# Antibody mutations at the surface of a DUF4174 protein

The target is a DUF4174 domain-containing protein from Flavobacteriia.

Target sequence: MRLLFFIVLVCNQVLFGQTMENHLWKNRVLLIFTEDKNSADYQQQISLLEKENNELKDRKLVVYSFTKTDFLFNFESTWRNSSELFTKFNPKKANFKIWLIGLDGGIKLAQTTNLSTEKLFAIIDGMPMRKREMSTKNN

Starting antibody Fv, with heavy and light chains each numbered sequentially: VH: QVQLVQSGAEVKKPGASVKVSCKAFGYKFIAASIHWVRQAPGQGLEWVGWILPATGETNYAQKFQGRVTMTRDTSISTAYMELSRLRSDDTAVYYCARPVEGPTKLWIWGQGTMVTVSS VL: DIQMTQSPSSVSASVGDRVTIACRASESVYFFLNWYQQRPGKAPQLLIYAASRLMSGVPSRFSGSGSGTDFTLTINSLQPEDFATYYCQQTFGISVTFGGGTKLEIK

Folding the sequences together gives this model.
């Protein structure tokens, strides 16, 4: 019991770190930080994104949602324990914060209000690797 | 080709301010962050901060809080860094730089702007 | 801000030598660690990103290792063009910090 619990905790921390490394040059990452999973701002943001899921996939975008204590990958139903990133990406403790991370791991956008999919896609579609992706598909 | 072109060298007195510009070419200005890095003569690299052109959001190194202001004008694809209350130890080359999402995976650096602070 | 401690501050070596440069973070930066090379009068050039991934066109004699707080840049079989200053850089979270640099000089 105790050993299994310890292994699960360690694996969760390693798996998240490994997951972020695996996104480098494979996925763009949208990080959403919320004080409250049930807040209007968070729920509205998820609703906007979920309606466009195919367009997110086309742009290789994955979504992570964070609270102080847990995180959610994309639109799954089960939150997993984690707290390290909340402090690093929300040091001013905003009720709602969004970050866009490019394929290179670089920060491209940050804001404390909802991000429309129109603005999100306009930013991504202006990126050099996205333009290359769109040109390859037209071939 | 992606290029960052900075304003020319500046000579300032202690207590003055300097504003360095960085004009971007060859990419969508709002699609990448702009970082400012300085290097005093014979010294190492020192990160000053970044600006996100899409929103105007900034983040500054603690050392420069209260003295640096970063802005941008998206209509002319230009970022600015203003440093106030200059001291002699602010004498440095100031670079703007951006990450590249291209196949080379290089950061593109501006040519640098020498700022000399002397009485 | 996360502090980056780089050692040694300088090293003298000969062509053909193996050189190792260390970088330590004041707190975990996971794999968000880059290595730069700067030749005199030039802008810095990225050699290694994500602790261990070589940039395209960088010779295989360069390698990076480590994660968390302790990182190493190794140059195997030093060449004349490798005499430069090397910097580590962390990019975890919202801040960026460079190490103090290591000047690699020909003996």
């Amino acid at each position: 019991m105790r050993l299994l619990f310890f292994i699960v905790l360690v694996c969760n921390q390693v798996l998240f770190g490994q997951t972020m490394e695996n996104h480098l040059w494979k996925n763009r990452v949208l990080l959403i930080f919320t004080e409250d999973k049930n807040s209007a701002d968070y729920q509205q943001q998820i609703s906007l994104l979920e309606k466009e899921n195919n367009e997110l996939k086309d742009r290789k975008l994955v979504v992570y949602s964070f609270t102080k204590t847990d995180f959610l990958f994309n639109f799954e139903s089960t939150w997993r324990n984690s707290s390290e990133l909340f402090t690093k990406f929300n040091p001013k403790k905003a009720n709602f914060k969004i970050w866009l991370i490019g394929l290179d791991g670089g920060i491209k956008l940050a804001q404390t209000t909802n991000l429309s999919t129109e603005k999100l896609f306009a930013i991504i579609d202006g990126m050099p690797m996205r333009k290359r992706e769109m040109s390859t598909k037209n071939n | 080709q992606v290029q960052l072109v900075q304003s020319g060298a500046e000579v300032k007195k202690p207590g003055a301010s300097v504003k360095v510009s960085c004009k971007a070419f060859g990419y969508k200005f709002i699609a990448a962050s702009i970082h400012w890095v300085r290097q005093a003569p014979g010294q190492g690299l020192e990160w000053v901060g970044w600006i996100l052109p899409a929103t105007g959001e900034t983040n500054y190194a603690q050392k420069f809080q209260g003295r640096v202001t970063m802005t941008r004008d998206t209509s002319i694809s230009t970022a600015y860094m203003e440093l106030s209350r200059l001291r002699s130890d602010d004498t440095a080359v100031y670079y703007c730089a951006r990450p590249v999402e291209g196949p080379t995976k290089l950061w593109i650096w501006g040519q640098g702007t020498m700022v000399t602070v002397s009485s | 801000d996360i502090q980056m401690t780089q050692s040694p501050s300088s090293v003298s070596a000969s062509v053909g030598d193996r050189v190792t440069i260390a970088c330590r973070a004041s707190e975990s930066v996971y794999f968000f660690l880059n290595w730069y090379q700067q030749r005199p009068g030039k802008a810095p050039q990225l050699l290694i990103y994500a602790a261990s991934r070589l940039m395209s066109g960088v010779p295989s004699r360069f390698s990076g290792s480590g994660s968390g707080t302790d990182f190493t840049l190794t140059i195997n079989s030093l060449q004349p063009e490798d005499f430069a200053t090397y910097y580590c850089q962390q990019t975890f979270g919202i801040s960026v910090t460079f190490g103090g640099g290591t000047k690699l000089e020909i003996k």

All structures and binding outcomes here are predicted from computer models, not measured.

## Heavy CDR1, heavy CDR2 and the light framework

The first candidate changes heavy serine 33 to aspartate and light tyrosine 49 to phenylalanine. The serine hydrogen-bonds to the backbone of target Ile107, and the tyrosine rests against target Leu24 and Trp25. Would the pair tighten or loosen the predicted grip?

Result: Loosen it. The model finds no reliable bound arrangement, and neither mutation can be blamed alone. The starting antibody remains the working design.

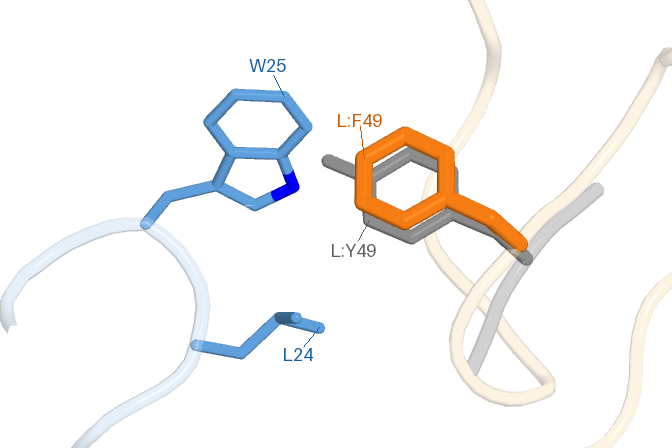
Light tyrosine 49 to phenylalanine beside target Leu24 and Trp25, with the old side chain gray, the new one orange and target residues blue. In every panel, a dashed line is a polar contact in that particular model; the text follows the consensus of the predictions, so the two can differ.

Heavy Leu52 lies along the target stretch from Ile107 to Ala110. Is changing leucine 52 to arginine expected to harm binding?

Result: Yes, it is predicted to be deleterious, and leucine stays. The variant cannot be placed with confidence, perhaps because a long, charged side chain fits poorly on this largely nonpolar patch.

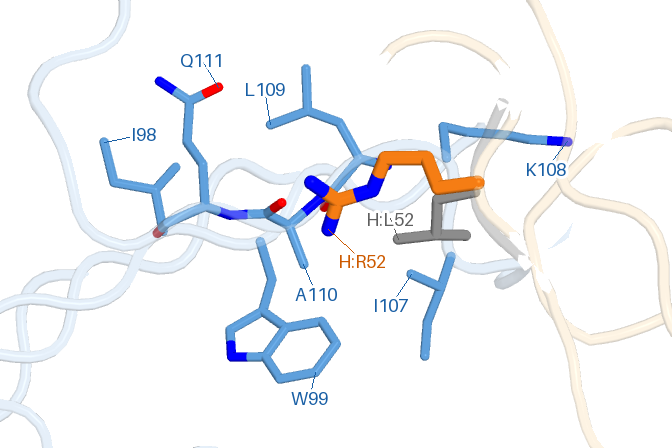
Heavy leucine 52 to arginine, overlaid on the earlier design's pose, near target Trp99 and Ile107 through Gln111.

## Light CDR1 and the neighboring framework

Light Phe31 leans on target Glu21. How should a candidate changing phenylalanine 31 to lysine rank against the working design?

Result: Far above it in predicted binding, so the mutation is kept. Light Lys31 still touches target Glu21 and adds a hydrogen bond to it through its own backbone. Light Tyr30 and Phe32 also gain contact with that glutamate, and light Phe32 replaces light Tyr49 against target Leu24. No salt bridge appears, so the benefit may come from removing a bulky ring and letting the loop settle.

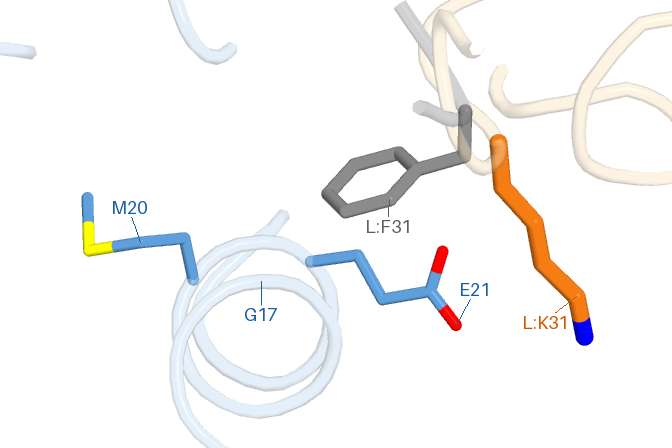
Light phenylalanine 31 to lysine, with target Gly17, Met20 and Glu21.

Light Tyr49 now contacts only target Trp25. Which label fits tyrosine 49 to isoleucine: beneficial, detrimental or neutral?

Result: Detrimental in the prediction, so tyrosine stays. Isoleucine still meets target Trp25, and the contacts do not explain the loss.

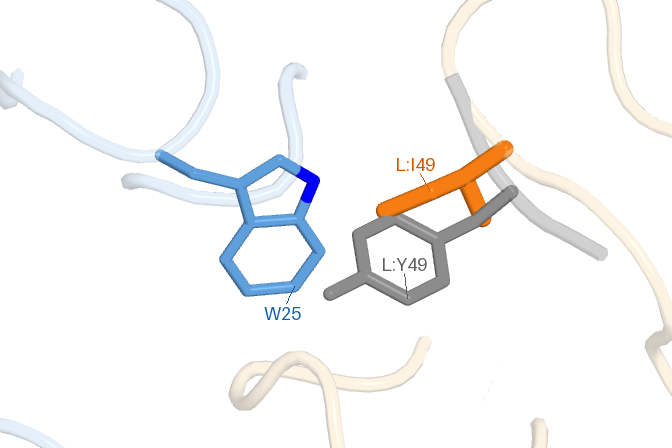
Light tyrosine 49 to isoleucine, with target Trp25.

## Heavy CDR2 and CDR3

Heavy Glu57 forms a salt bridge with target Lys97 and touches target Ala110. Which way does changing glutamate 57 to isoleucine shift affinity?

Result: Downward; predicted affinity drops sharply, and the candidate is set aside. No dependable complex emerges. A likely cost is leaving the target lysine without its negative partner.

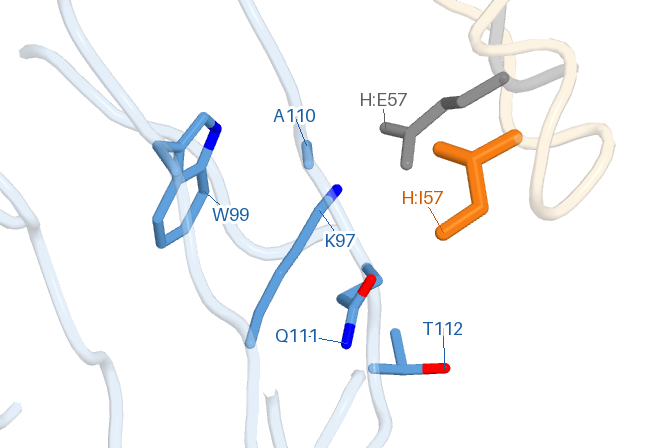
Heavy glutamate 57 to isoleucine, near target Lys97, Trp99 and Ala110.

Heavy Gly102 only grazes target Trp25 and Met129. Would changing glycine 102 to leucine tighten or loosen the modeled grip?

Result: Likely neither, so the working design is unchanged. Leucine settles against target Pro128 and Met129, and heavy Pro103 reaches target Trp25. Meanwhile, heavy Glu101 exchanges some contacts and loses its salt bridge to target Arg28. The gains and losses may cancel.

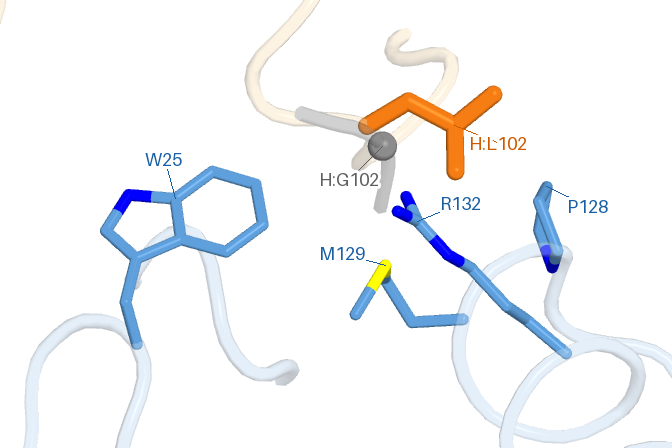
Heavy glycine 102 to leucine, with target Trp25, Pro128, Met129 and Arg132.

## Nonpolar contacts on both chains

Light Phe32 sits against target Met20, Glu21 and Leu24. Is changing phenylalanine 32 to histidine deleterious?

Result: Yes, binding is predicted to weaken, and phenylalanine stays. Histidine only brushes target Met20 and Glu21, and light Lys31 loses its backbone hydrogen bond. The smaller, more polar ring probably supports the loop less well.

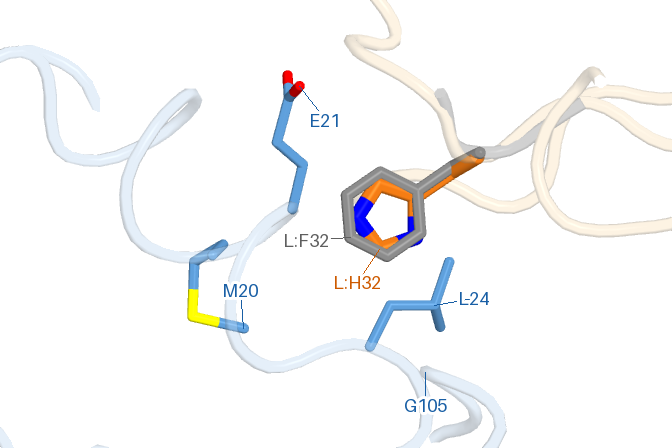
Light phenylalanine 32 to histidine, near target Met20, Glu21 and Leu24.

The next candidate changes heavy isoleucine 30 to threonine and light isoleucine 94 to leucine. Heavy Ile30 skims target Ile123, while light Ile94 nestles among target Phe89, Pro91, Trp99 and Ile107. Where should this pair rank?

Result: Below the working design in predicted binding, so both isoleucines stay. The threonine makes no lasting contact, and the leucine loses target Ile107 while keeping the other partners. Either loss of nonpolar contact could contribute.

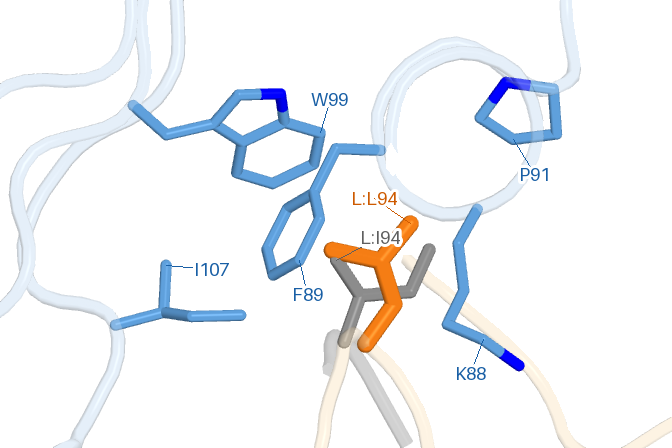
Light isoleucine 94 to leucine, among target Phe89, Pro91, Trp99 and Ile107.

## Along the heavy CDR2 and CDR3 loops

Heavy Glu57 still pairs with target Lys97 and rests on target Ala110. Is changing glutamate 57 to arginine beneficial, detrimental or neutral?

Result: Strongly detrimental to predicted binding, so glutamate stays. The model cannot settle on a bound position. Arginine may repel the lysine, but uncharged isoleucine also fares badly, which points to the missing acid as the shared problem.

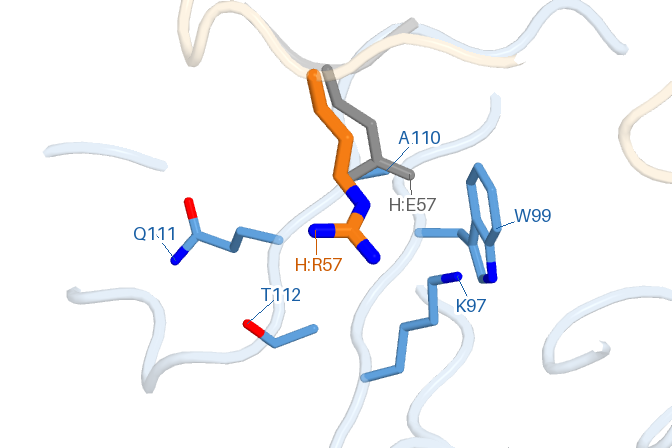
Heavy glutamate 57 to arginine, near target Lys97, Trp99 and Ala110.

Two heavy mutations come together: threonine 55 to serine and glycine 102 to aspartate. The threonine hydrogen-bonds to the backbone of target Ala110, and the glycine lies just within reach of target Trp25 and Met129. In which direction does affinity move?

Result: Upward; predicted affinity rises, and both join the working design. Serine keeps the hydrogen bond, while aspartate forms a salt bridge with target Arg132. Heavy Lys28 also bonds to the backbone of target Ala122, and heavy Pro103 meets target Trp25. The new charge pair is a plausible contributor, but neither mutation is tested alone.

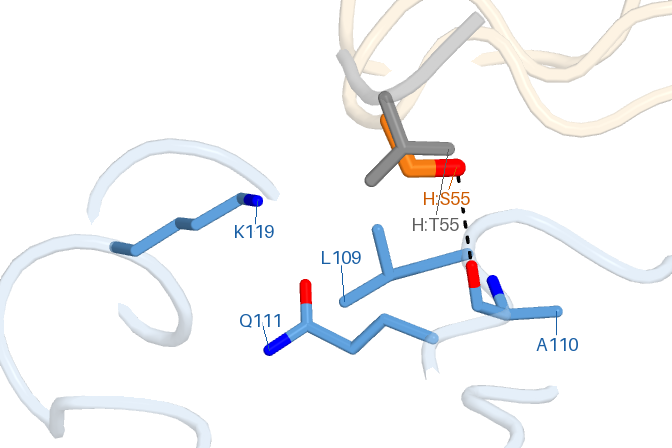
Heavy threonine 55 to serine, with target Leu109, Ala110, Gln111 and Lys119.

Another heavy pair changes glutamate 101 to leucine and proline 103 to serine. The glutamate forms a salt bridge with target Arg28, bonds to the backbones of target Leu103 and Met129, and touches target Met127, though it lies near the like-charged target Asp104. The proline rests on target Trp25 and Met129. Would these mutations tighten or loosen the predicted grip?

Result: Loosen it greatly, and neither is kept. Leucine touches only target Trp25, serine has no stable partner, and heavy Lys28 and Ser33 lose their hydrogen bonds to the target. Dismantling the glutamate's network probably hurts, although losing the proline may too.

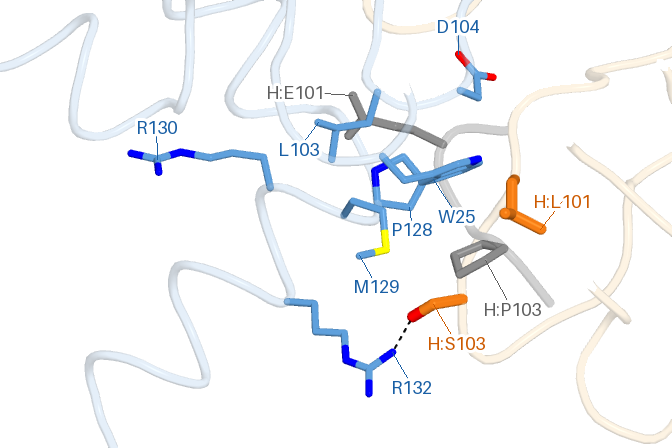
Heavy glutamate 101 to leucine and proline 103 to serine, near target Trp25, Leu103, Asp104 and Met129.

Heavy proline 103 to serine now comes with heavy alanine 54 to glycine. The alanine touches target Ile123, and the proline contacts target Trp25 and Met129. Is this combination deleterious?

Result: Yes, predicted binding falls, and the working design stands. Glycine has no steady contact, and serine retains only target Trp25. Heavy CDR3 picks up other contacts, but heavy Lys28 and Ala31 leave target Gly126. Both mutations remove nonpolar surface and add flexibility, so either might be responsible.

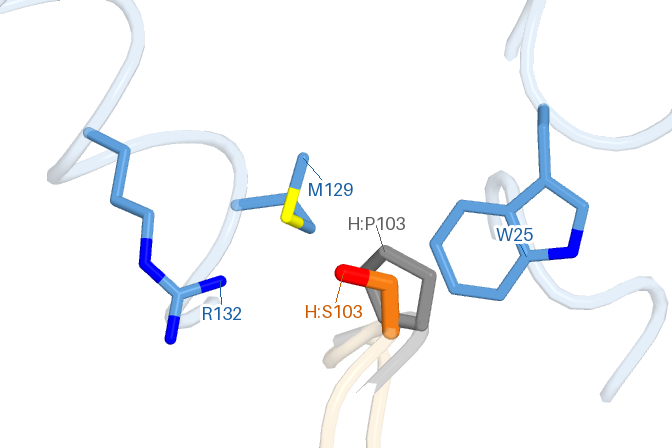
Heavy proline 103 to serine, with target Trp25, Met129 and Arg132.

## The CDR1 loops and the base of heavy CDR3

Light Lys31 touches target Glu21 and bonds to it through the loop's backbone. How should changing lysine 31 to glycine rank?

Result: About level with the working design in predicted binding, so lysine stays. Glycine preserves the backbone bond, while light Tyr30 gains target Glu84 and light Phe92 gains target Leu85. This supports the idea that shedding phenylalanine matters more here than adding a charge.

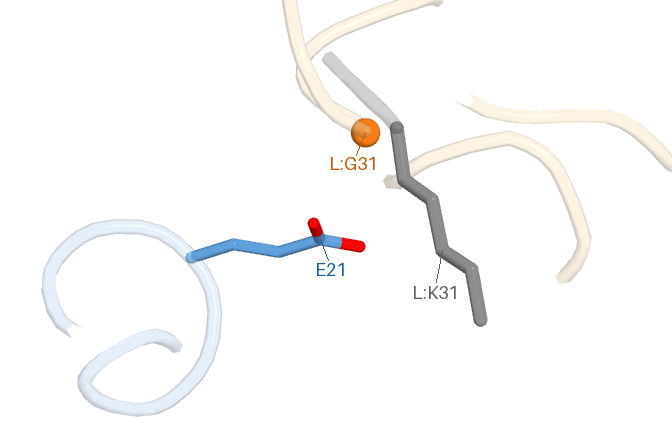
Light lysine 31 to glycine, with target Glu21.

Heavy Ser33 hydrogen-bonds to the backbone of target Ile107. Which label suits serine 33 to tyrosine: beneficial, detrimental or neutral?

Result: Detrimental, by a large predicted margin, and serine stays. Tyrosine lies against target Gly106 and Ile107 without the bond, while heavy Lys28 and Ala31 lose their hold on target Gly126. The large ring may push the loop out of place.

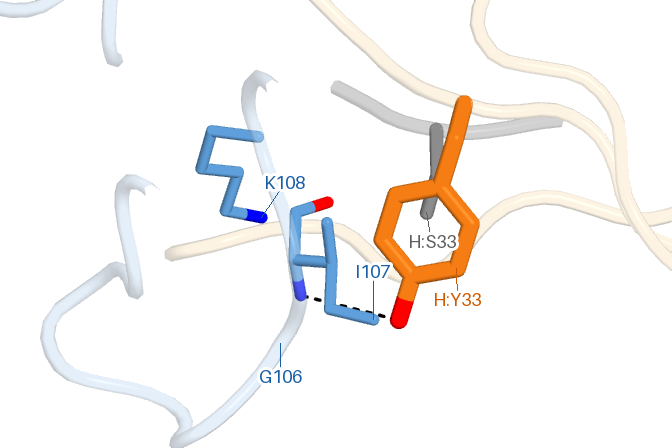
Heavy serine 33 to tyrosine, with target Gly106, Ile107 and Lys108.

Heavy Pro99 makes only faint contact with target Asp104 and Lys108. Which way does changing proline 99 to arginine shift affinity?

Result: Upward; predicted affinity rises greatly, and the mutation is kept. Arginine forms a salt bridge with target Asp104 and hydrogen-bonds to that residue's backbone. It also touches target Gly106 and bonds through its own backbone to target Lys108. These gains appear to outweigh the hydrogen bonds that heavy Lys28 and Ser33 lose.

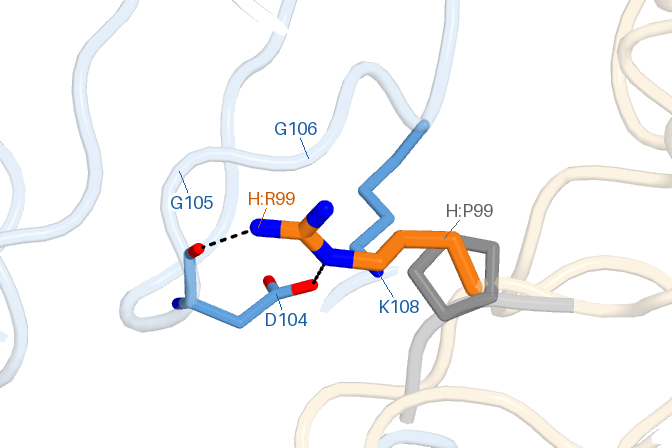
Heavy proline 99 to arginine, with target Asp104, Gly105, Gly106 and Lys108.

## The whole interface

The best design combines light phenylalanine 31 to lysine with heavy threonine 55 to serine, proline 99 to arginine and glycine 102 to aspartate. It is predicted to bind far better than the start, and its interface is modeled with confidence.

Final sequence: VH: QVQLVQSGAEVKKPGASVKVSCKAFGYKFIAASIHWVRQAPGQGLEWVGWILPASGETNYAQKFQGRVTMTRDTSISTAYMELSRLRSDDTAVYYCARRVEDPTKLWIWGQGTMVTVSS VL: DIQMTQSPSSVSASVGDRVTIACRASESVYKFLNWYQQRPGKAPQLLIYAASRLMSGVPSRFSGSGSGTDFTLTINSLQPEDFATYYCQQTFGISVTFGGGTKLEIK

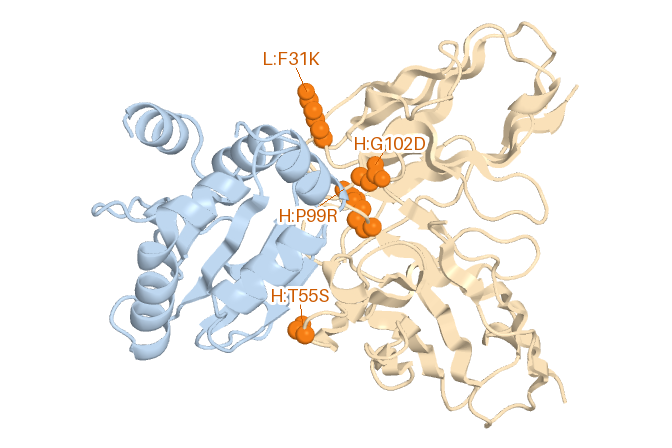
The final complex, with the target pale blue, the binder pale orange and side chains that differ from the start as orange spheres.

The predictions favor matched charges on the heavy chain: Glu57 facing target Lys97, Arg99 facing target Asp104, and Glu101 facing target Arg28. Heavy Asp102 is favored together with heavy Ser55, although its salt bridge is absent from the final model.

Around those charges, the models favor nonpolar contact from heavy Leu52 along target Ile107 to Ala110, and from light Phe32 against target Met20 and Leu24. Paired mutations suggest, less firmly, keeping heavy Ile30, Ala54 and Pro103 and light Ile94. Tyrosine is preferred to isoleucine at light position 49. Light position 31 seems to work through its backbone and accepts lysine or glycine, while heavy position 33 appears to suit a small serine.

The predictions argue against a bulky ring at light 31 or heavy 33, arginine at heavy 52, histidine at light 32, and giving up the acid at heavy 57.